# Fitting an antibody to a transcriptional regulator

A tryptophan sits among valines, a glutamine and charged side chains on a mostly helical patch of the target, a transcriptional regulator. The binder is an antibody Fv. All structures and binding effects here are computed, not measured.

Target: MKPQTMEAATAARKLGIHLPAAPEEFRDRDISRTELDELTANPPEWLRTLRADGPHPRDVVSRKLGVSNSGLARGGVTEALTTAEIKALLVSTPQWLVVERATQAAVRAENARVKRRDADRAARARD

Starting design: VH: QVQLQESGPGLVKPSETLSLTCTVSGFPYLPFMLHWVRQAPGKGLEWLGVIINLEFTHYNTPFTSRLTISVDTSKNQFSLKLSSVTAADTAVYYCARGGYGYFQHWGQGTLVTVSS VL: EIVLTQSPDFQSVTPKEKVTITCRASQSVSNWLHWYQQKPDQSPKLLIKHASTLESGIPSRFSGSGSGTDFTLTINSLEAEDAATYYCQQSEMFPDTFGQGTKLEIK

Predicted structure:
């Protein structure tokens, strides 16, 4: 049976890295699932450095800033950001970031309430 | 048709607390952000503060010790309280809402005079 | 705090002329700059949001341009009803701030 492979862009997304910043040996070929598992389990120096310093892909940027992907777009952040750039935003606290973080806090609080409600209902049903 | 309406006493004595409400109608949910802005007679506009997600507040620096913005969800009302007022606090007070910090909808404004 | 400086403070203009009002920010506000019209004894009315986006219901003779620190409100072919005070406002950073205003009168 042939091993499954994926495009380098798909593998980068799964690894949480910005593909253009990866070495040519990674970004210029398809990546096998076995190879992806090995990178995940035993990350090489280039992967560890890229995960630590960036530049980070937008979905990682949004998580580190505590905003949604759509919130990141509303804030005008269209490019990958480094860890230093993310920290600078958290220090300067532009209004869009304050608003979008509050939006995600509201979403998180509602999700937690629903989870508690569902757990309470499940516990009562077993009784 | 979102509508905002300020209400409260038009006259407040120095050193007392100015208290206003903003009633929101024409929309089934309270606004995520509600701002207060004032305008002294013959002067420009001054932003006072915002309440975000009915909970988080941010106040203009000169007002951080005197200003409270709050909400009563049961009445669809936002409130502004400004303590220890002086004649410098005489102004038309507006509540306003819109997108990111721009104010698409304004109340009609209410004049508050601080006088002994 | 970001200071917004408008120019001119006052302008008396003839109908159908082109009017240009400028707003300069003390530091970059990107495109988080908005324009309002206020007539006597009325609430401010939003004209332009995000530097150049015309608000729904505002006549097309109004337009906005600029980014960063230098912004312009333009009224092509001024009408008598455009006599008002105009304000710029930034929302890049708290606290929100307004320009000092530009009063337009019609000759």
């Amino acid at each position: 049976m042939k091993p499954q492979t994926m495009e380098a862009a798909t593998a980068a997304r799964k690894l949480g890295i910005h593909l253009p910043a990866a070495p040519e040996e990674f970004r210029d070929r398809d990546i096998s699932r076995t190879e992806l598992d090995e990178l995940t389990a035993n990350p090489p120096e280039w992967l560890r450095t890229l995960r630590a310093d960036g530049p980070h892909p937008r979905d990682v940027v949004s998580r580190k800033l505590g905003v949604s992907n759509s919130g990141l777009a509303r804030g005008g952040v269209t490019e990958a950001l480094t860890t230093a750039e993310i920290k600078a935003l958290l220090v300067s606290t532009p209004q869009w970031l304050v608003v979008e973080r509050a939006t995600q806090a509201a979403v998180r609080a509602e999700n937690a309430r629903v989870k508690r409600r569902d757990a309470d209902r499940a516990a009562r049903a077993r009784d | 048709q979102v509508q905002l309406q300020e209400s409260g006493p038009g006259l407040v004595k120095p050193s007392e607390t100015l208290s206003l409400t903003c009633t929101v109608s024409g929309f089934p949910y309270l606004p995520f952000m509600l701002h207060w802005v004032r305008q002294a007679p013959g002067k420009g506009l001054e932003w006072l503060g915002v309440i975000i997600n009915l909970e988080f507040t941010h106040y203009n620096t000169p007002f951080t010790s005197r200003l409270t913005i709050s909400v009563d969800t049961s009445k669809n009302q936002f409130s502004l309280k400004l303590s220890s007022v002086t004649a410098a606090d005489t102004a038309v007070y507006y509540c306003a809402r819109g997108g990111y910090g721009y104010f698409q909808h304004w109340g009609q404004g209410t004049l508050v005079t601080v006088s002994s | 705090e970001i200071v917004l400086t408008q120019s001119p403070d006052f302008q008396s203009v003839t109908p159908k002329e082109k009017v240009t009002i400028t707003c300069r920010a003390s530091q970059s506000v990107s495109n988080w700059l908005h324009w309002y019209q206020q007539k006597p004894d009325q609430s401010p009315k939003l004209l332009i949001k995000h530097a150049s986006t015309l608000e729904s219901g505002i006549p097309s003779r109004f337009s906005g341009s600029g980014s960063g620190t230098d912004f312009t409100l333009t009224i092509n072919s001024l009408e008598a009803e455009d006599a008002a005070t105009y304000y710029c406002q930034q929302s890049e950073m708290f606290p929100d701030t307004f320009g000092q205003g530009t009063k337009l009168e019609i000759k």

Numbering is sequential along each chain. H: and L: mark the binder's heavy and light chains; target residues have no prefix. Each variant is compared with the reference, the best design so far.

## H:Y100G + L:W32Y

H:Y100 hydrogen-bonds to R74 and E100 and lies against W96 and V99, while L:W32 covers G75 and W96. What happens when both shrink?

Prediction: The variant ranks far worse and cannot be placed reliably. Lost aromatic packing around W96 is a likely cause.

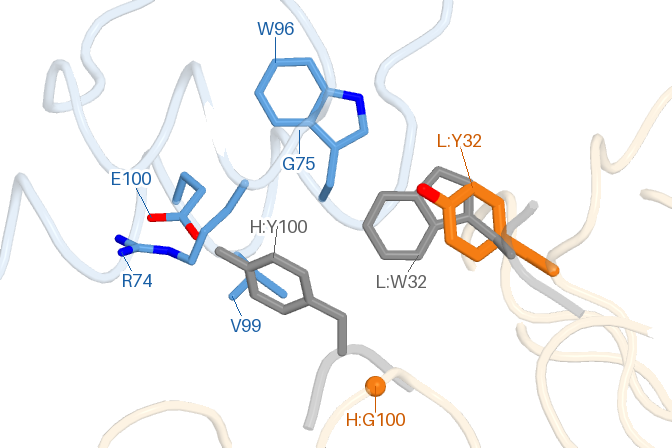
H:Y100G + L:W32Y near R74, W96 and E100, with old side chains gray, new ones orange and target residues blue. The close-ups each come from a single predicted structure, whose polar contacts are dashed; the discussion ignores those that don't recur across predictions.

## H:I52V + H:G98A + L:M93L

H:I52 grazes V98, V99 and A102, H:G98 has no stable contact, and L:M93 brushes S92, T93 and Q95. Do conservative mutations here matter?

Prediction: Predicted affinity rises, and this becomes the reference. L:L93 also brushes P94, H:F56 gains V98, and H:Y100 loses V99. These shifts do not clearly explain the gain.

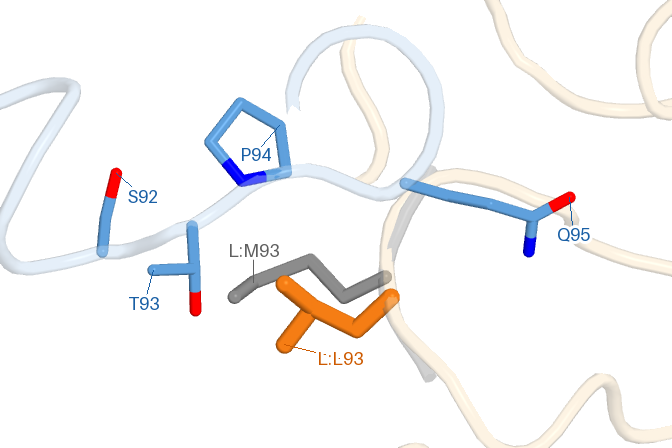
L:M93L beside S92, T93, P94 and Q95.

## L:S91G + L:L93Y + L:F94V

In CDR-L3, the L:S91 backbone hydrogen-bonds to Q95, L:L93 skims S92 through Q95, and L:F94 rests on Q95, V98 and V99. How does reshaping this loop fare?

Prediction: It ranks far worse, with no dependable binding geometry. Losing the phenylalanine ring or loosening the backbone may be responsible.

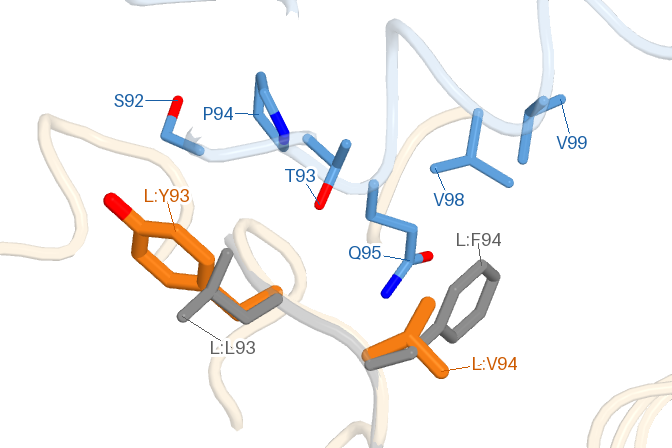
L:F94V + L:L93Y near Q95, V98 and V99, overlaid on the reference pose.

## H:T57I + H:G101L

H:T57 in CDR-H2 makes no lasting contact, and H:G101 in CDR-H3 just reaches Q95. What does added hydrophobic bulk do?

Prediction: The variant ranks better and becomes the reference. H:L101 packs against Q95 and W96, while H:I57 stays unengaged. Leucine plausibly fills vacant space, though the pair is not separated.

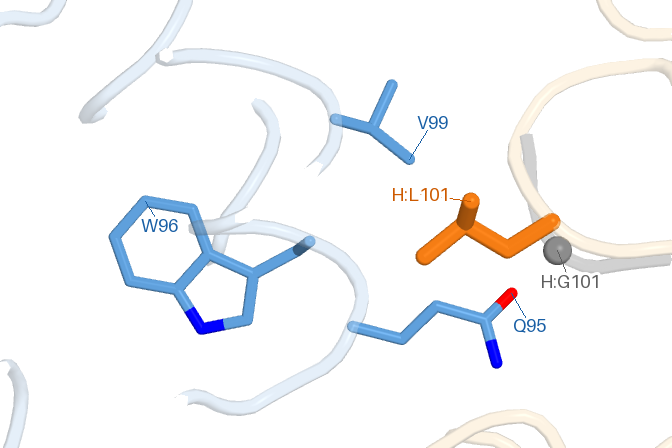
H:G101L with Q95, W96 and V99.

## H:F56Y + H:Y100D + L:W32F

H:F56 meets V98 and A102, H:Y100 spans R74, W96 and E100, and L:W32 covers G75 and W96. What follows from replacing these aromatics?

Prediction: Predicted affinity falls. L:F32 keeps both contacts, but H:Y56 loses A102 and H:D100 only grazes R74. Aspartate seems too short to replace the ring.

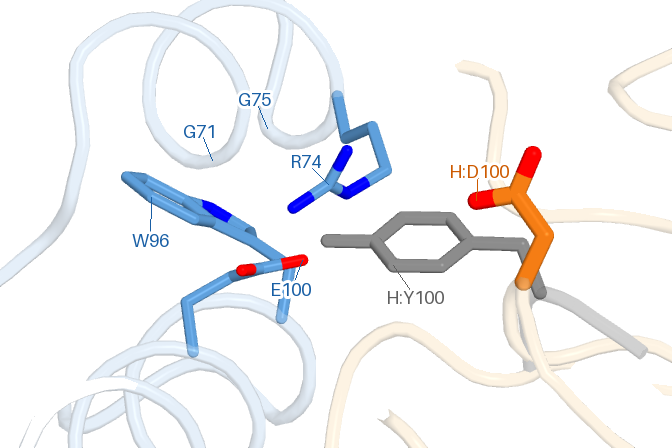
H:Y100D among R74, W96 and E100.

## H:L30V + H:E55V + L:D96N

H:L30 leans on T103, H:E55 has no regular partner, and L:D96 hydrogen-bonds to Q95. What if the leucine shortens and both charges go?

Prediction: The ranking is about level, so the reference stays. L:N96 preserves the bond, suggesting it needs no charge. H:V30 loses T103, perhaps offset by H:V52 settling against V99.

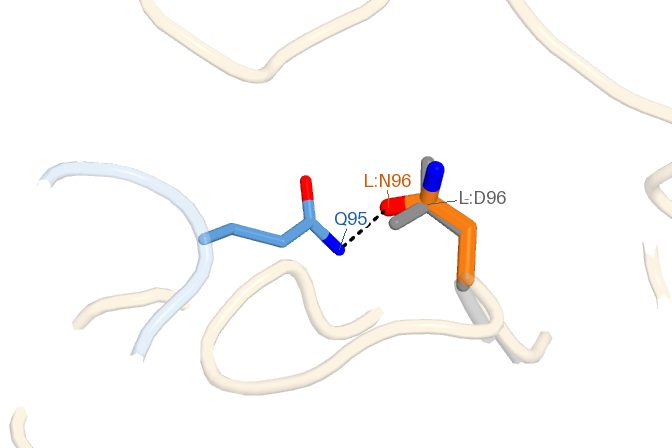
L:D96N next to Q95.

## H:L30S + L:D96L

What if H:L30, against T103, turns polar while L:D96, bonded to Q95, turns hydrophobic?

Prediction: Predicted affinity falls sharply, and no convincing pose emerges. Leucine's side chain cannot hydrogen-bond to Q95 and serine offers little packing, so both may contribute.

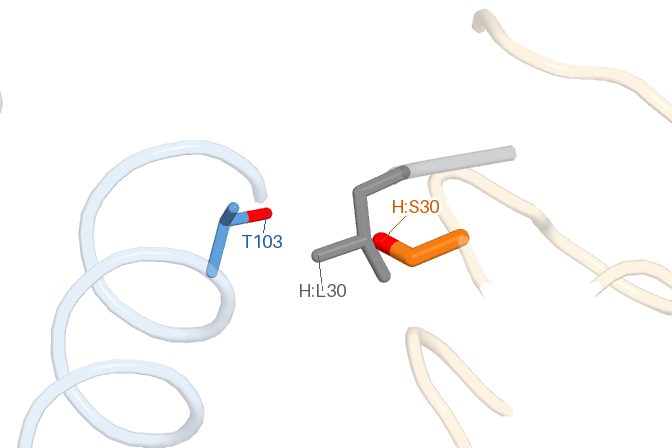
H:L30S near T103, overlaid on the reference pose.

## H:F56R + H:L101F

H:F56 lies on V98 and A102, and H:L101 on Q95 and W96. How do a positive charge and a ring suit these spots?

Prediction: Together they rank worse. H:R56 retains only A102. H:F101 adds V99, but H:Y100 loses W96, suggesting that the new ring disturbs its neighbor.

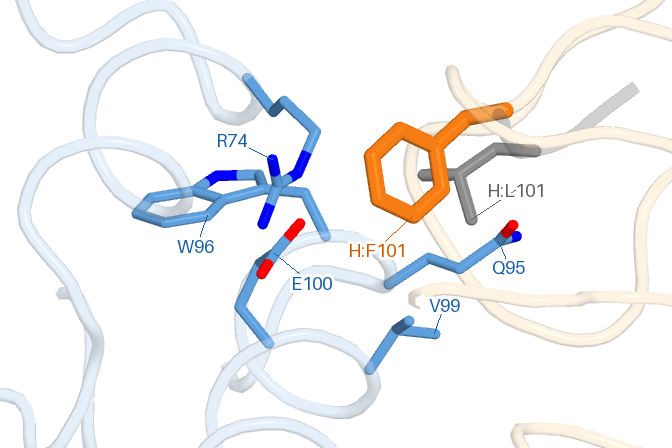
H:L101F beside Q95, W96 and V99.

## H:G99V + H:Y100N + L:W32F

H:G99 lacks a steady partner, whereas H:Y100 and L:W32 both press on W96. What comes of enlarging the glycine and trimming the other two?

Prediction: Predicted affinity falls. H:V99 finds no partner, L:F32 maintains its packing, and H:N100 merely brushes R74. The small amide probably cannot reach across to W96 and E100.

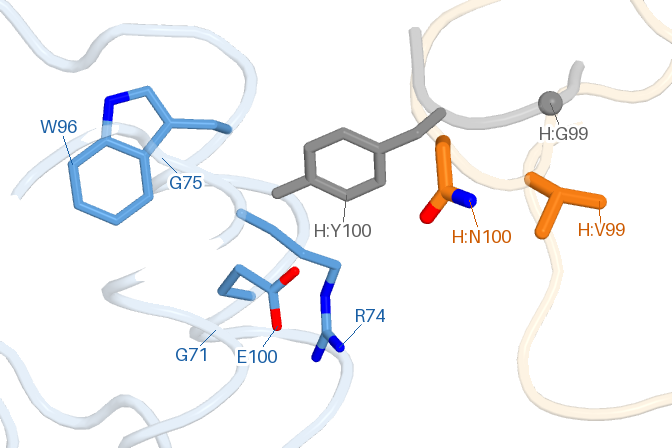
H:G99V + H:Y100N near R74, W96 and E100.

## H:L101N + L:S91N

H:L101 sits against Q95 and W96, and L:S91 now only skims Q95. How do two amides fare beside this glutamine?

Prediction: The pair ranks worse. L:N91 makes a backbone hydrogen bond to Q95, but H:N101 hardly engages and H:Y100 loses W96. The lost packing apparently outweighs the bond.

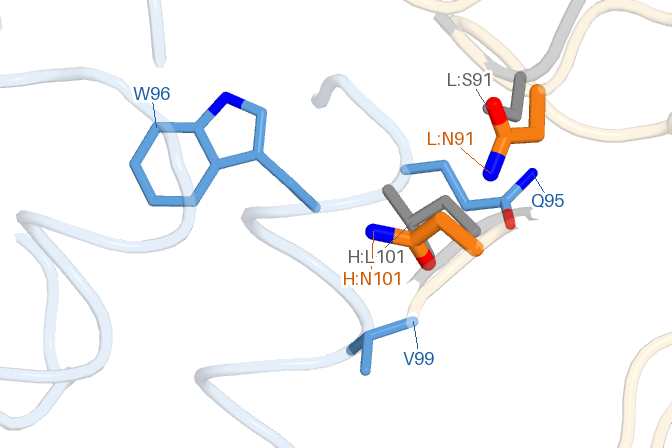
H:L101N + L:S91N around Q95 and W96.

## H:Y100M + L:L93D

H:Y100 contacts R74 and W96 and hydrogen-bonds to E100, while L:L93 lightly touches S92 through Q95. What do a flexible chain and an acid bring?

Prediction: Predicted affinity falls steeply. H:M100 holds only R74, and L:D93 remains peripheral. Losing tyrosine's ring and hydroxyl probably hurts, and the new charge may add a cost.

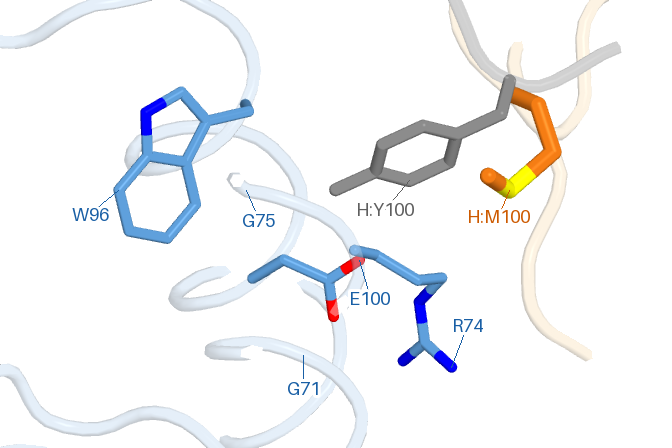
H:Y100M with R74, W96 and E100.

## H:P31A + L:D96G

H:P31 in CDR-H1 rests on V99, and L:D96 hydrogen-bonds to Q95. What is the effect of smaller, more flexible residues?

Prediction: This variant ranks worse. Both interactions disappear, and a new backbone bond from L:L93 to Q95 seems not to compensate.

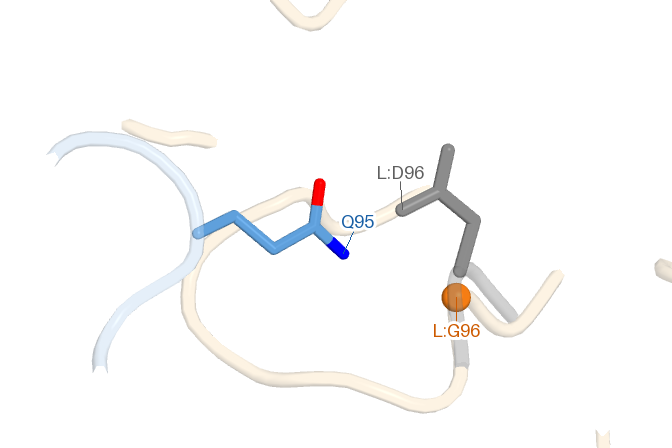
L:D96G beside Q95.

## H:L30I + H:P31R + L:S91Y

H:L30 and H:P31 contact T103 and V99 respectively, and L:S91 grazes Q95. What do altered branching and two larger side chains do?

Prediction: The design ranks far worse. L:Y91 packs against Q95, but both CDR-H1 positions disengage and H:Y100 loses W96. The added bulk may shift how the antibody sits.

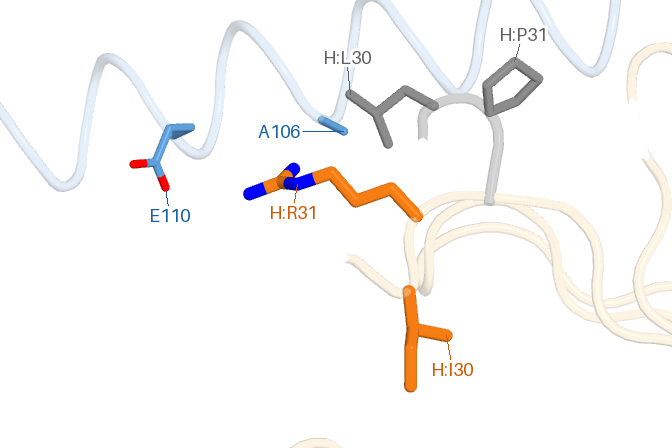
H:L30I + H:P31R near A106 and E110, with the reference overlaid on the new pose.

## H:Y100R + H:L101Q

H:Y100 bridges R74, W96 and E100, and H:L101 covers Q95 and W96. How do long polar side chains compare?

Prediction: Predicted affinity falls. H:R100 forms a salt bridge with E100 but sits close to the positive R74, so repulsion may cancel the benefit. H:Q101 keeps leucine's partners, while L:W32 loses G75.

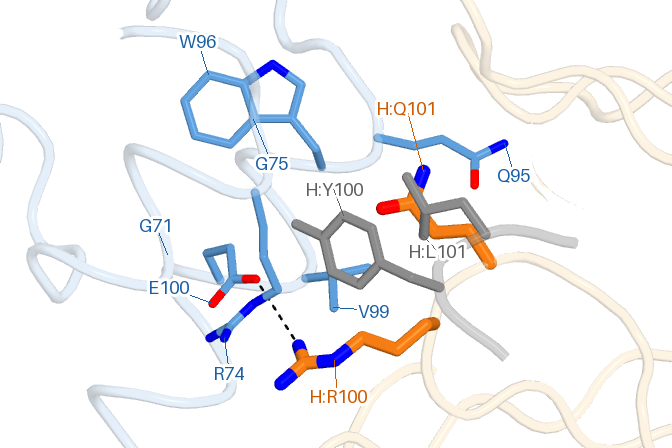
H:Y100R + H:L101Q among R74, Q95, W96 and E100.

## The resulting design

The best design carries H:I52V + H:T57I + H:G98A + H:G101L + L:M93L. It ranks far better than the start, and its interface is predicted with moderate confidence.

Final design: VH: QVQLQESGPGLVKPSETLSLTCTVSGFPYLPFMLHWVRQAPGKGLEWLGVIVNLEFIHYNTPFTSRLTISVDTSKNQFSLKLSSVTAADTAVYYCARAGYLYFQHWGQGTLVTVSS VL: EIVLTQSPDFQSVTPKEKVTITCRASQSVSNWLHWYQQKPDQSPKLLIKHASTLESGIPSRFSGSGSGTDFTLTINSLEAEDAATYYCQQSELFPDTFGQGTKLEIK

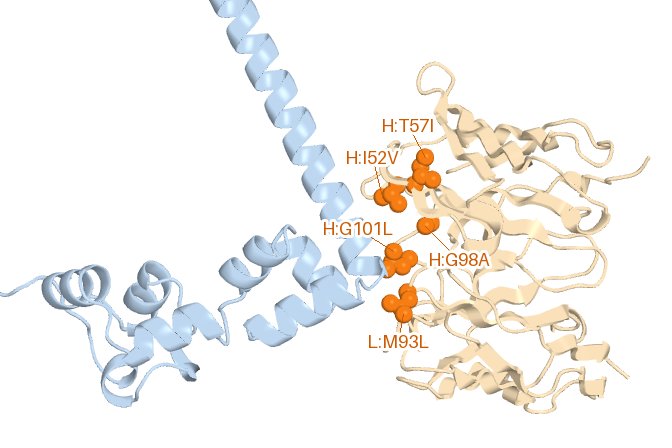
The final complex, with the target pale blue, the binder pale orange and mutated side chains as orange spheres.

## What this target wants

Because mutations come in groups, single-position lessons are inferences. Around W96, the predictions favor tyrosine at H:100 to span R74 and E100, leucine at H:101, and an aromatic at L:32. For Q95, they favor the backbone bond from L:E92 and a hydrogen-bonding side chain, aspartate or asparagine, at L:96.

Along V98, V99, A102 and T103, they favor hydrophobic cover from H:L30, H:P31, H:M33, H:F56 and L:F94, with H:N53 hydrogen-bonding to T103. They disfavor replacing H:Y100, pulling it away from W96, removing the polar group at L:96, or putting arginine into that hydrophobic cover.